# Reshaping a minibinder for a GAF domain-containing protein

The target is a GAF domain-containing protein from Paenibacillaceae.

Target sequence: MKPTSGCYQVMIDQLREQMGYDFVSLAFAESAIKDFVLTWKYASGNLNNRYKRIVLQSGKGVAGIVFKTGSPMLVPRVDEVLQPQEMYNFPILLSERLTSLAALPLYLADRVEGVLLAGYRGEQRMSQEDLLQLYEWLQGQFGDFEIKELIP

Starting binder: EEEEEELEEEFRKAYEEFMKELKELAKKAGLESEFPEMKKQVKNFLENYSFDDPDELKEALKEAKEHVEKLLKRKRNQ

In silico complex, binder last:
């Protein structure tokens, strides 16, 4: 059974609370005139509703990069990994004041159709072990979507 | 049409005001040589948004600037 919009919201609220993230969000790919765009459709722990205004093309921002590569993104600590000018490439990071994040592709059949992002605002690091725990928590949680085996 | 042109002017003014402030901040922080790249990246940042009004643009830019400043402060304190 494909989950409704309420099911996605309940699920990311549970993820945020159980794993202790400051912010969790889901982006979905939608057809546009020439290509796909990704928009953040659900959020938990958001500071305001401005995340809804972010529209990303393939390869742009966190969701666009994960959508294009089909691979997870891990930013263990933003201030250690990114230069100031690079931070502007990631609107959700700046809009939600994230200091670390992990993002995973959500597959429908063999195509990435969505992206899940989890992040912290404090001193917490997002490690490879955290990414694997997130992956394992999500197994079987998204109805028809799959979280494929991580590829190095 | 006249209303659309007035709205576009308001967006342009909000952007220009932010860029003036960003340039002064870069000058004060000794980062003048980095300003051309910063300007480019802020423009790219705004291209990833679909704003309905200039106040939303102003708030998004304010939030982005504040977070970048916070992260730069943490980096120097380490």
């Amino acid at each position: 059974m494909k989950p409704t919009s309420g099911c996605y919201q309940v699920m990311i609220d549970q993820l945020r609370e159980q794993m202790g993230y400051d912010f969790v969000s889901l982006a979905f790919a939608e057809s546009a005139i020439k290509d796909f765009v990704l928009t953040w459709k659900y959020a938990s722990g958001n500071l305001n509703n401005r995340y809804k205004r972010i529209v990303l093309q393939s390869g742009k921002g966190v969701a666009g990069i994960v959508f294009k590569t089909g691979s997870p993104m891990l930013v263990p600590r933003v201030d250690e990994v990114l230069q100031p000018q690079e931070m502007y490439n990631f609107p959700i990071l700046l809009s939600e004041r994230l200091t670390s994040l992990a993002a995973l592709p959500l597959y429908l059949a063999d195509r990435v159709e969505g992206v899940l992002l989890a992040g912290y605002r404090g001193e917490q690091r997002m490690s490879q072990e955290d990414l694997l725990q997130l992956y394992e928590w999500l197994q079987g949680q998204f109805g028809d979507f799959e979280i494929k085996e991580l590829i190095p | 049409e006249e209303e659309e042109e007035e709205l576009e002017e308001e967006f342009r003014k909000a952007y220009e005001e932010f860029m003036k402030e960003l340039k002064e901040l870069a000058k004060k922080a000794g980062l003048e040589s980095e300003f051309p790249e910063m300007k480019k990246q802020v423009k790219n940042f705004l291209e990833n948004y679909s704003f309905d009004d200039p106040d939303e643009l102003k708030e998004a830019l304010k939030e982005a600037k504040e977070h970048v400043e916070k992260l730069l402060k943490r980096k120097r304190n380490q």

All structures and outcomes here come from a predictive model rather than measurement, and real binding may differ.

## E56Y+H67W

What happens with two large aromatics in the binder's helix 3, E56Y+H67W? The result is a predicted loss. Binder E56 originally forms a salt bridge with target R53, while H67 lies against target L94 and R97 and hydrogen-bonds to the L98 backbone. The variant cannot be placed reliably, but the missing charge is a plausible cost.

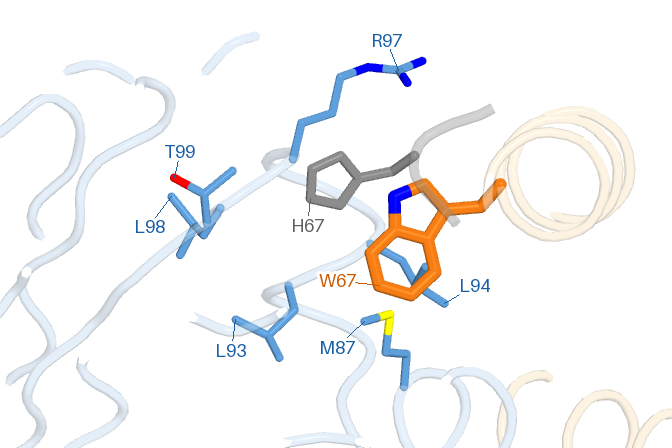
H67W near target L94, R97 and L98, with the old side chain gray, the new one orange and target residues blue. Here and below, any dashes link polar atoms that lie close in one sampled model; only those that persist from model to model count as bonds in the text.

## F45Q+R74E

How does the starting design take F45Q+R74E? This step is expected to reduce affinity. Binder F45, in helix 2, covers target Y88, P91 and L94, and R74 pairs with target D79 and E123. The new contacts are uncertain, though glutamine probably suits that hydrophobic patch poorly, and glutamate could repel the acids.

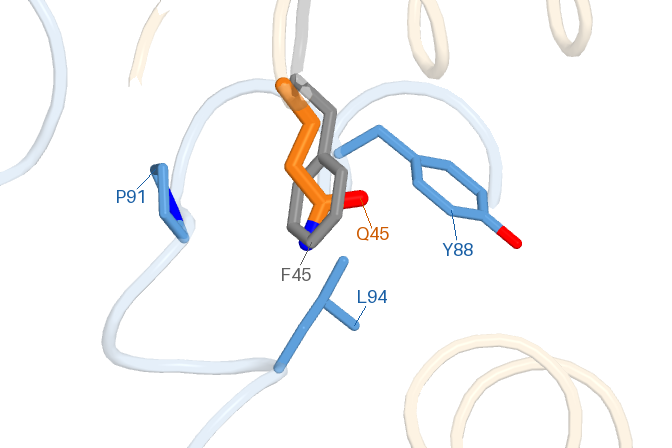
F45Q beside target Y88, P91 and L94.

## E37S+E56A

What about shortening two glutamates with E37S+E56A? The calculation disfavors it. Binder E37 rests on target Q85, and E56 pairs with target R53. No dependable arrangement emerges for the variant, but alanine cannot make that salt bridge.

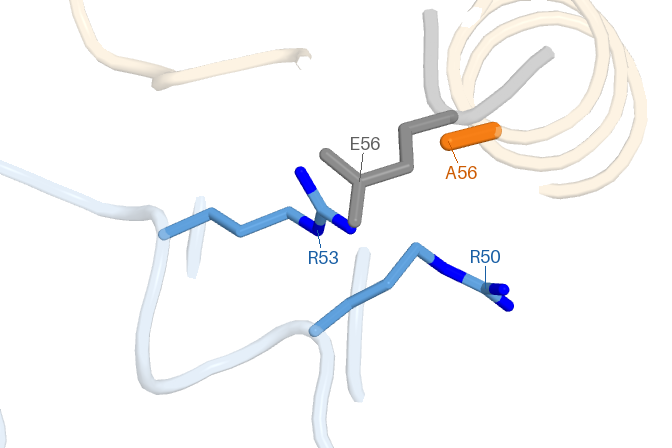
E56A near target R50 and R53.

## E63Y+R74K

Does E63Y+R74K suit helix 3? It is predicted to be harmful. Binder E63 hydrogen-bonds to target N48 and pairs with target R50. Tyrosine gives up that charge, while lysine keeps the one at 74, yet with the geometry unresolved neither change can be singled out.

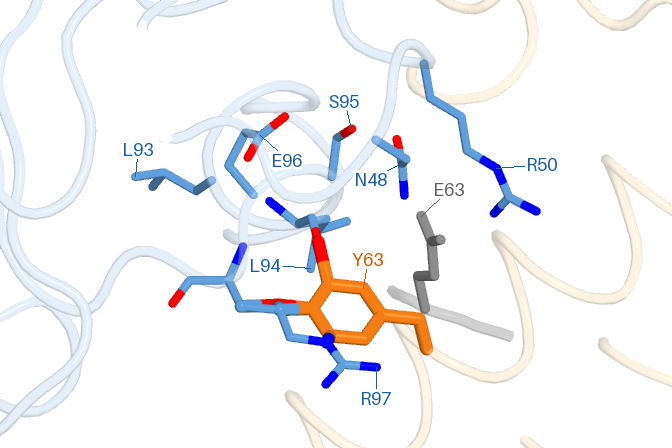
E63Y among target N48, R50, L94 and R97.

## Y49F+E56A+V68L

Suppose two conservative swaps accompany the alanine, as Y49F+E56A+V68L? This is expected to be a weaker binder. Y49, in the binder's loop, touches target R53, I54 and P91, and V68 meets target M87, Y88 and L94. Their replacements' positions are unclear, and losing the bridge to R53 is again a suspect.

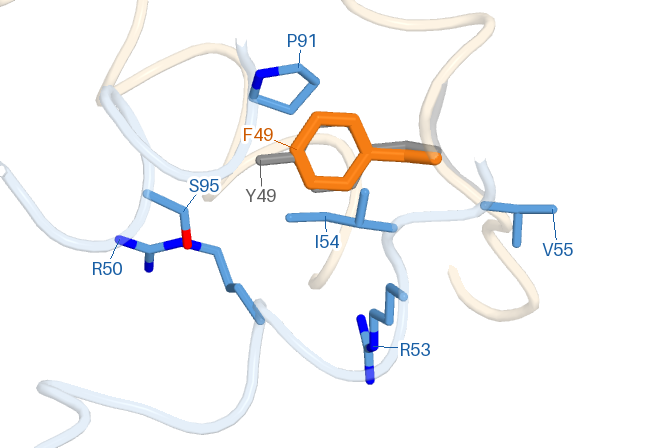
Y49F beside target R53, I54 and P91.

## L71D+L72F

Can neighboring helix 3 leucines be exchanged through L71D+L72F? A loss is predicted, so the starting design remains the current lead. Binder L71 contacts target D79 and M87, and L72 contacts target P84. Aspartate near D79 could be repelled, although the model settles on no clear fit.

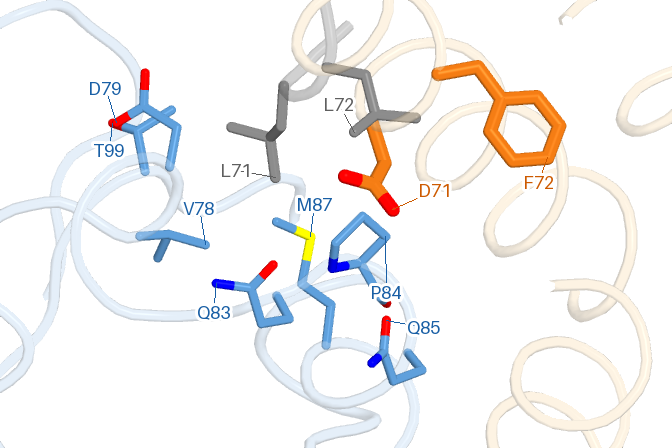
L71D+L72F laid onto the earlier design's pose, near target D79, P84 and M87.

## E34K+F45L

What does E34K+F45L do in helix 2? It brings a predicted gain and becomes the current lead. Binder K34 reaches target Q85, where glutamate had no steady partner. L45 keeps hydrophobic contact with target Y88 and P91 but leaves L94. Elsewhere, binder L22, L31 and M38 pick up target Y88, P84 and Q85, respectively, while some other packing lapses. Either change could be responsible.

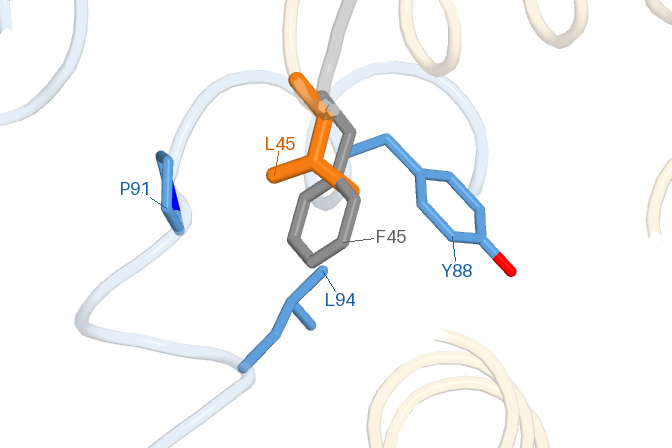
F45L beside target Y88, P91 and L94.

## L25K+V42P+E47R

How do two positive charges and a proline fare in L25K+V42P+E47R? The predicted loss is large. Binder V42 sits against target Y88, whereas L25 and E47 only graze target Y88 and V55. The complex becomes uncertain, perhaps because proline interrupts the backbone hydrogen bonding of helix 2.

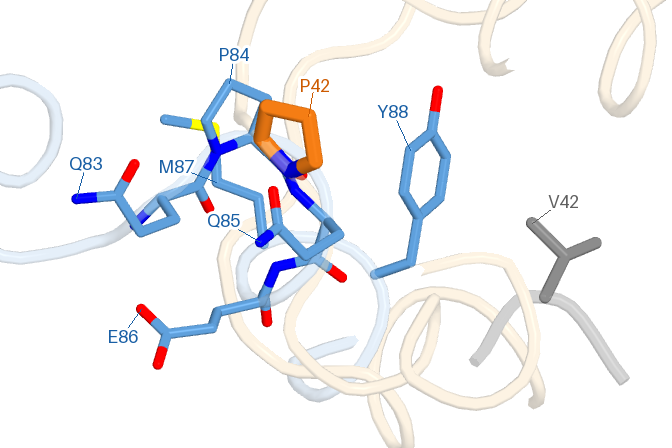
V42P overlaid on the earlier design's pose, near target Q85 and Y88.

## Q41L+N48F+R74W

What if three polar side chains turn hydrophobic, with Q41L+N48F+R74W? This is expected to enhance affinity, and all three carry forward. Binder position 41 moves from target N89 to Q85 and Y88. F48 retains the backbone hydrogen bond to target V55 and the contact with L56, adding N89 and P91. W74 leans on target P84, giving up arginine's links to T99, G122 and E123 and its closeness to positively charged R77.

The binder also shifts: its L45 regains target L94, and its L22, L31 and K34 lose their recent contacts. Broader nonpolar packing may explain the net benefit.

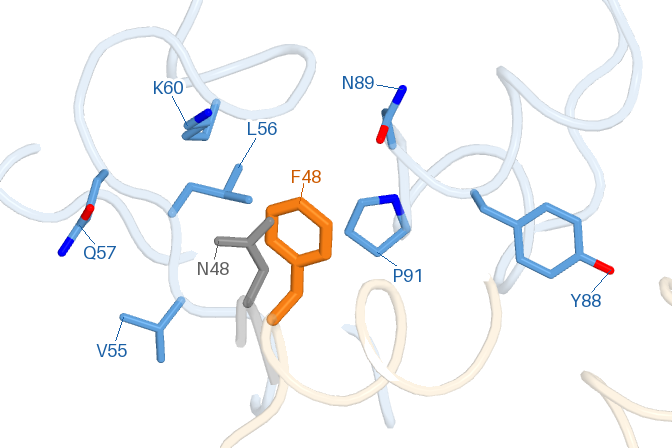
N48F among target V55, L56, N89 and P91.

## L45M+E63K+E66S

Where does L45M+E63K+E66S take this design? It is expected to be a much weaker binder. Methionine keeps position 45 hydrophobic, but binder E63 and E66 supply salt bridges to target R50 and R97. Reversing one charge and deleting the other probably hurts, though no trustworthy structure confirms it.

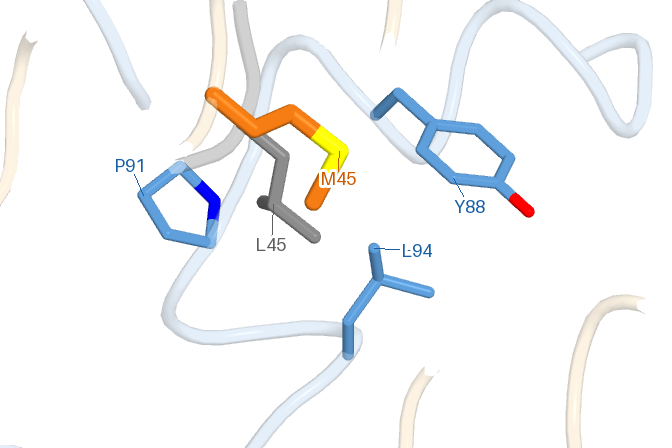
L45M superimposed on the earlier design's pose, beside target Y88, P91 and L94.

## L41V+W74F

Do smaller hydrophobic residues serve in L41V+W74F? The calculation strongly disfavors them. Binder L41 spans target Q85 and Y88, and W74 covers target P84. The replacements may lack the reach, but their placement is in doubt.

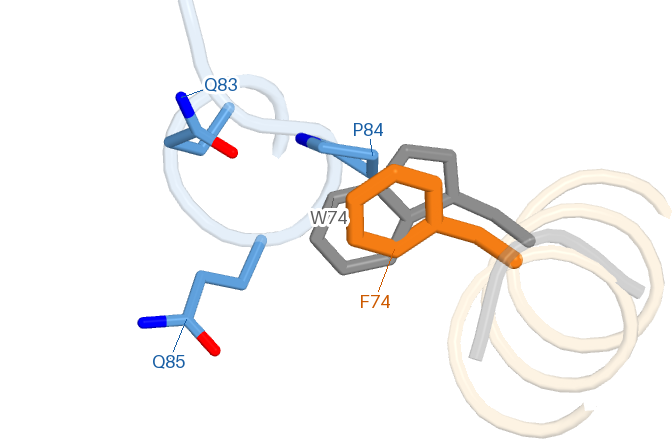
W74F near target Q83, P84 and Q85.

## L45V+D52H+W74Y

And L45V+D52H+W74Y, spread over two helices and their connecting loop? It is predicted to be very harmful. The binder loses the acid at 52 that pairs with target R53, and shrinks side chains facing target Y88 and P84. Without a reliable complex, these possible costs cannot be separated.

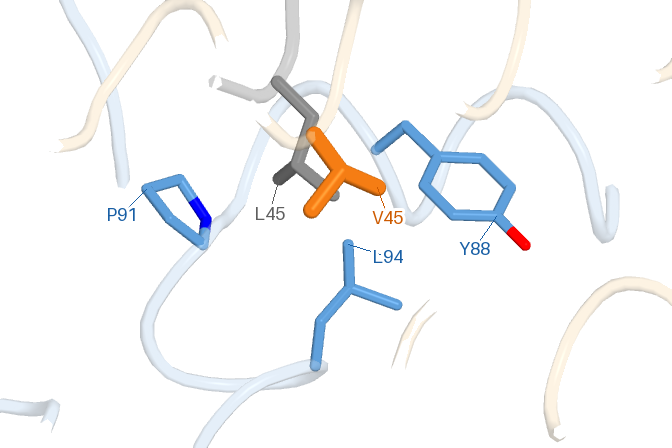
L45V beside target Y88, P91 and L94.

## F51L+E63R

What follows from F51L+E63R? Affinity is expected to fall sharply. Binder F51 only brushes target R50 and R53, while E63 pairs with R50. The variant's fit is unresolved, but arginine facing arginine is a likely liability, consistent with the other steps that remove this acid.

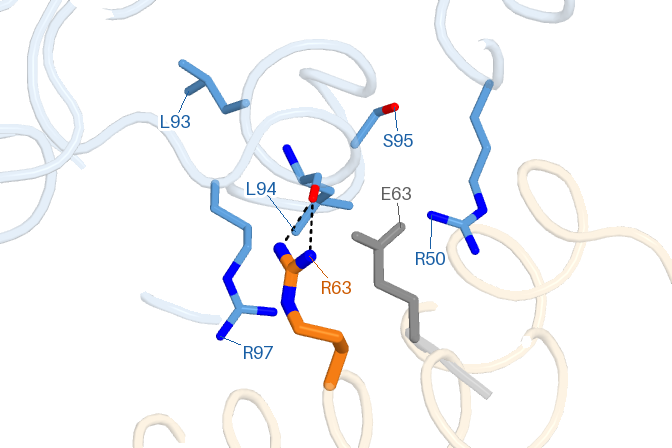
E63R near target R50, L94 and R97.

## L41E+L45F

How does a new acid combine with the original phenylalanine in L41E+L45F? Together they give a large predicted loss. Both binder leucines lie against target Y88, and the model cannot place their successors with confidence. A charge at 41 may be costly to bury, so this is no verdict on phenylalanine alone.

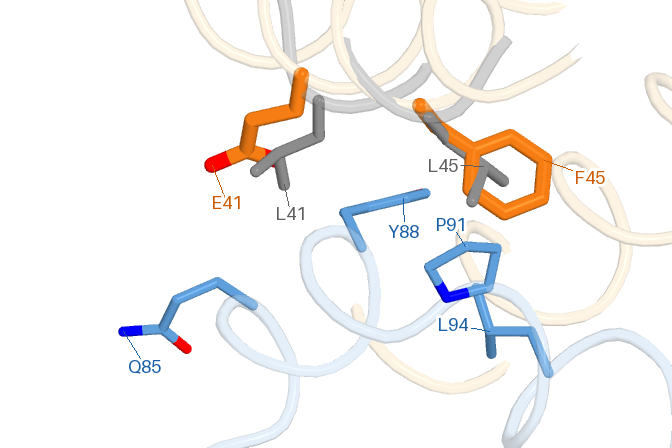
L41E+L45F among target Q85, Y88, P91 and L94.

## S50K+H67Q

What comes of two polar exchanges, S50K+H67Q? They are predicted to be helpful and join the current lead. In the binder's loop, K50 preserves the backbone hydrogen bond with target R53 and adds packing against V55, plausibly through its longer carbon chain. Binder Q67 hydrogen-bonds to the backbone of target P84, where histidine used that of L94. It still touches L94 and now also meets M87 and Y88.

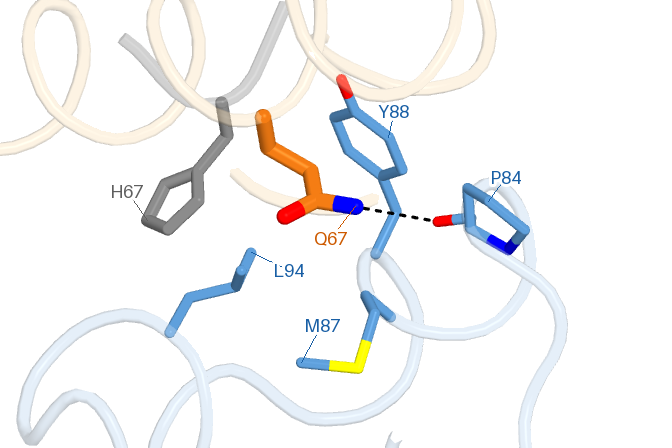
H67Q among target P84, M87, Y88 and L94.

## L45Y+V68M

Is there room for the larger side chains of L45Y+V68M? The calculation favors the pair, and both are kept. Binder Y45 contacts the same target Y88, P91 and L94 as leucine, so its partners alone explain little. M68 keeps a backbone hydrogen bond to target Y88 and adds packing against it, while binder E56 gains contact with target R50. Fuller enclosure of Y88 may contribute.

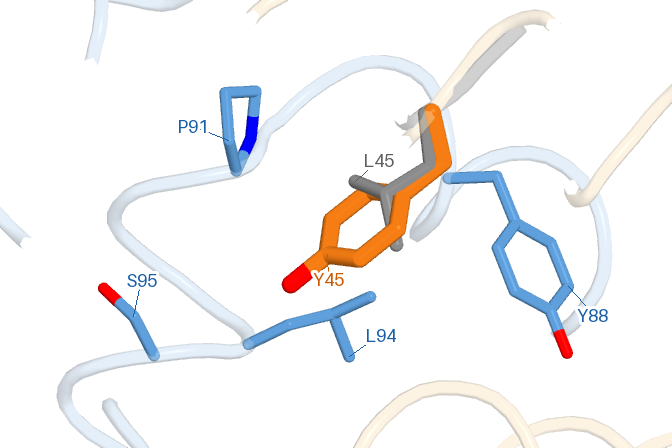
L45Y beside target Y88, P91, L94 and S95.

## What the target wants

The best design carries E34K+Q41L+F45Y+N48F+S50K+H67Q+V68M+R74W. Its interface is confidently modelled, and it is expected to be a much stronger binder than the start.

Final binder: EEEEEELEEEFRKAYEEFMKELKELAKKAGLESKFPEMKKLVKNYLEFYKFDDPDELKEALKEAKEQMEKLLKWKRNQ

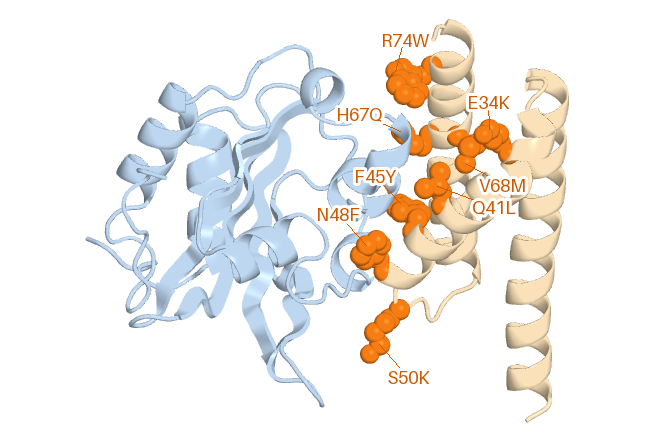
The whole final complex, with the target pale blue, the binder pale orange and side chains that differ from the start as orange spheres.

The predictions favor generous packing around target Y88, P91 and L94, shared among binder L41, M68 and aromatics at 45, 48 and 49, with Q67 adding a hydrogen bond to the target backbone. Nearby, binder L71 and the large ring of W74 cover target P84. Binder positions 48 and 50 pair backbone to backbone with target V55 and R53, and their favored side chains add packing as well.

The calculation also favors acids facing the target's arginines: binder D52 and E56 for R53, E63 for R50, and E66 for R97. It disfavors designs that remove or reverse those charges, put proline in helix 2, place acids at 41 or 71, or shrink L41 and W74. Every step combines changes, so these preferences are firmer for the combinations than for any single residue.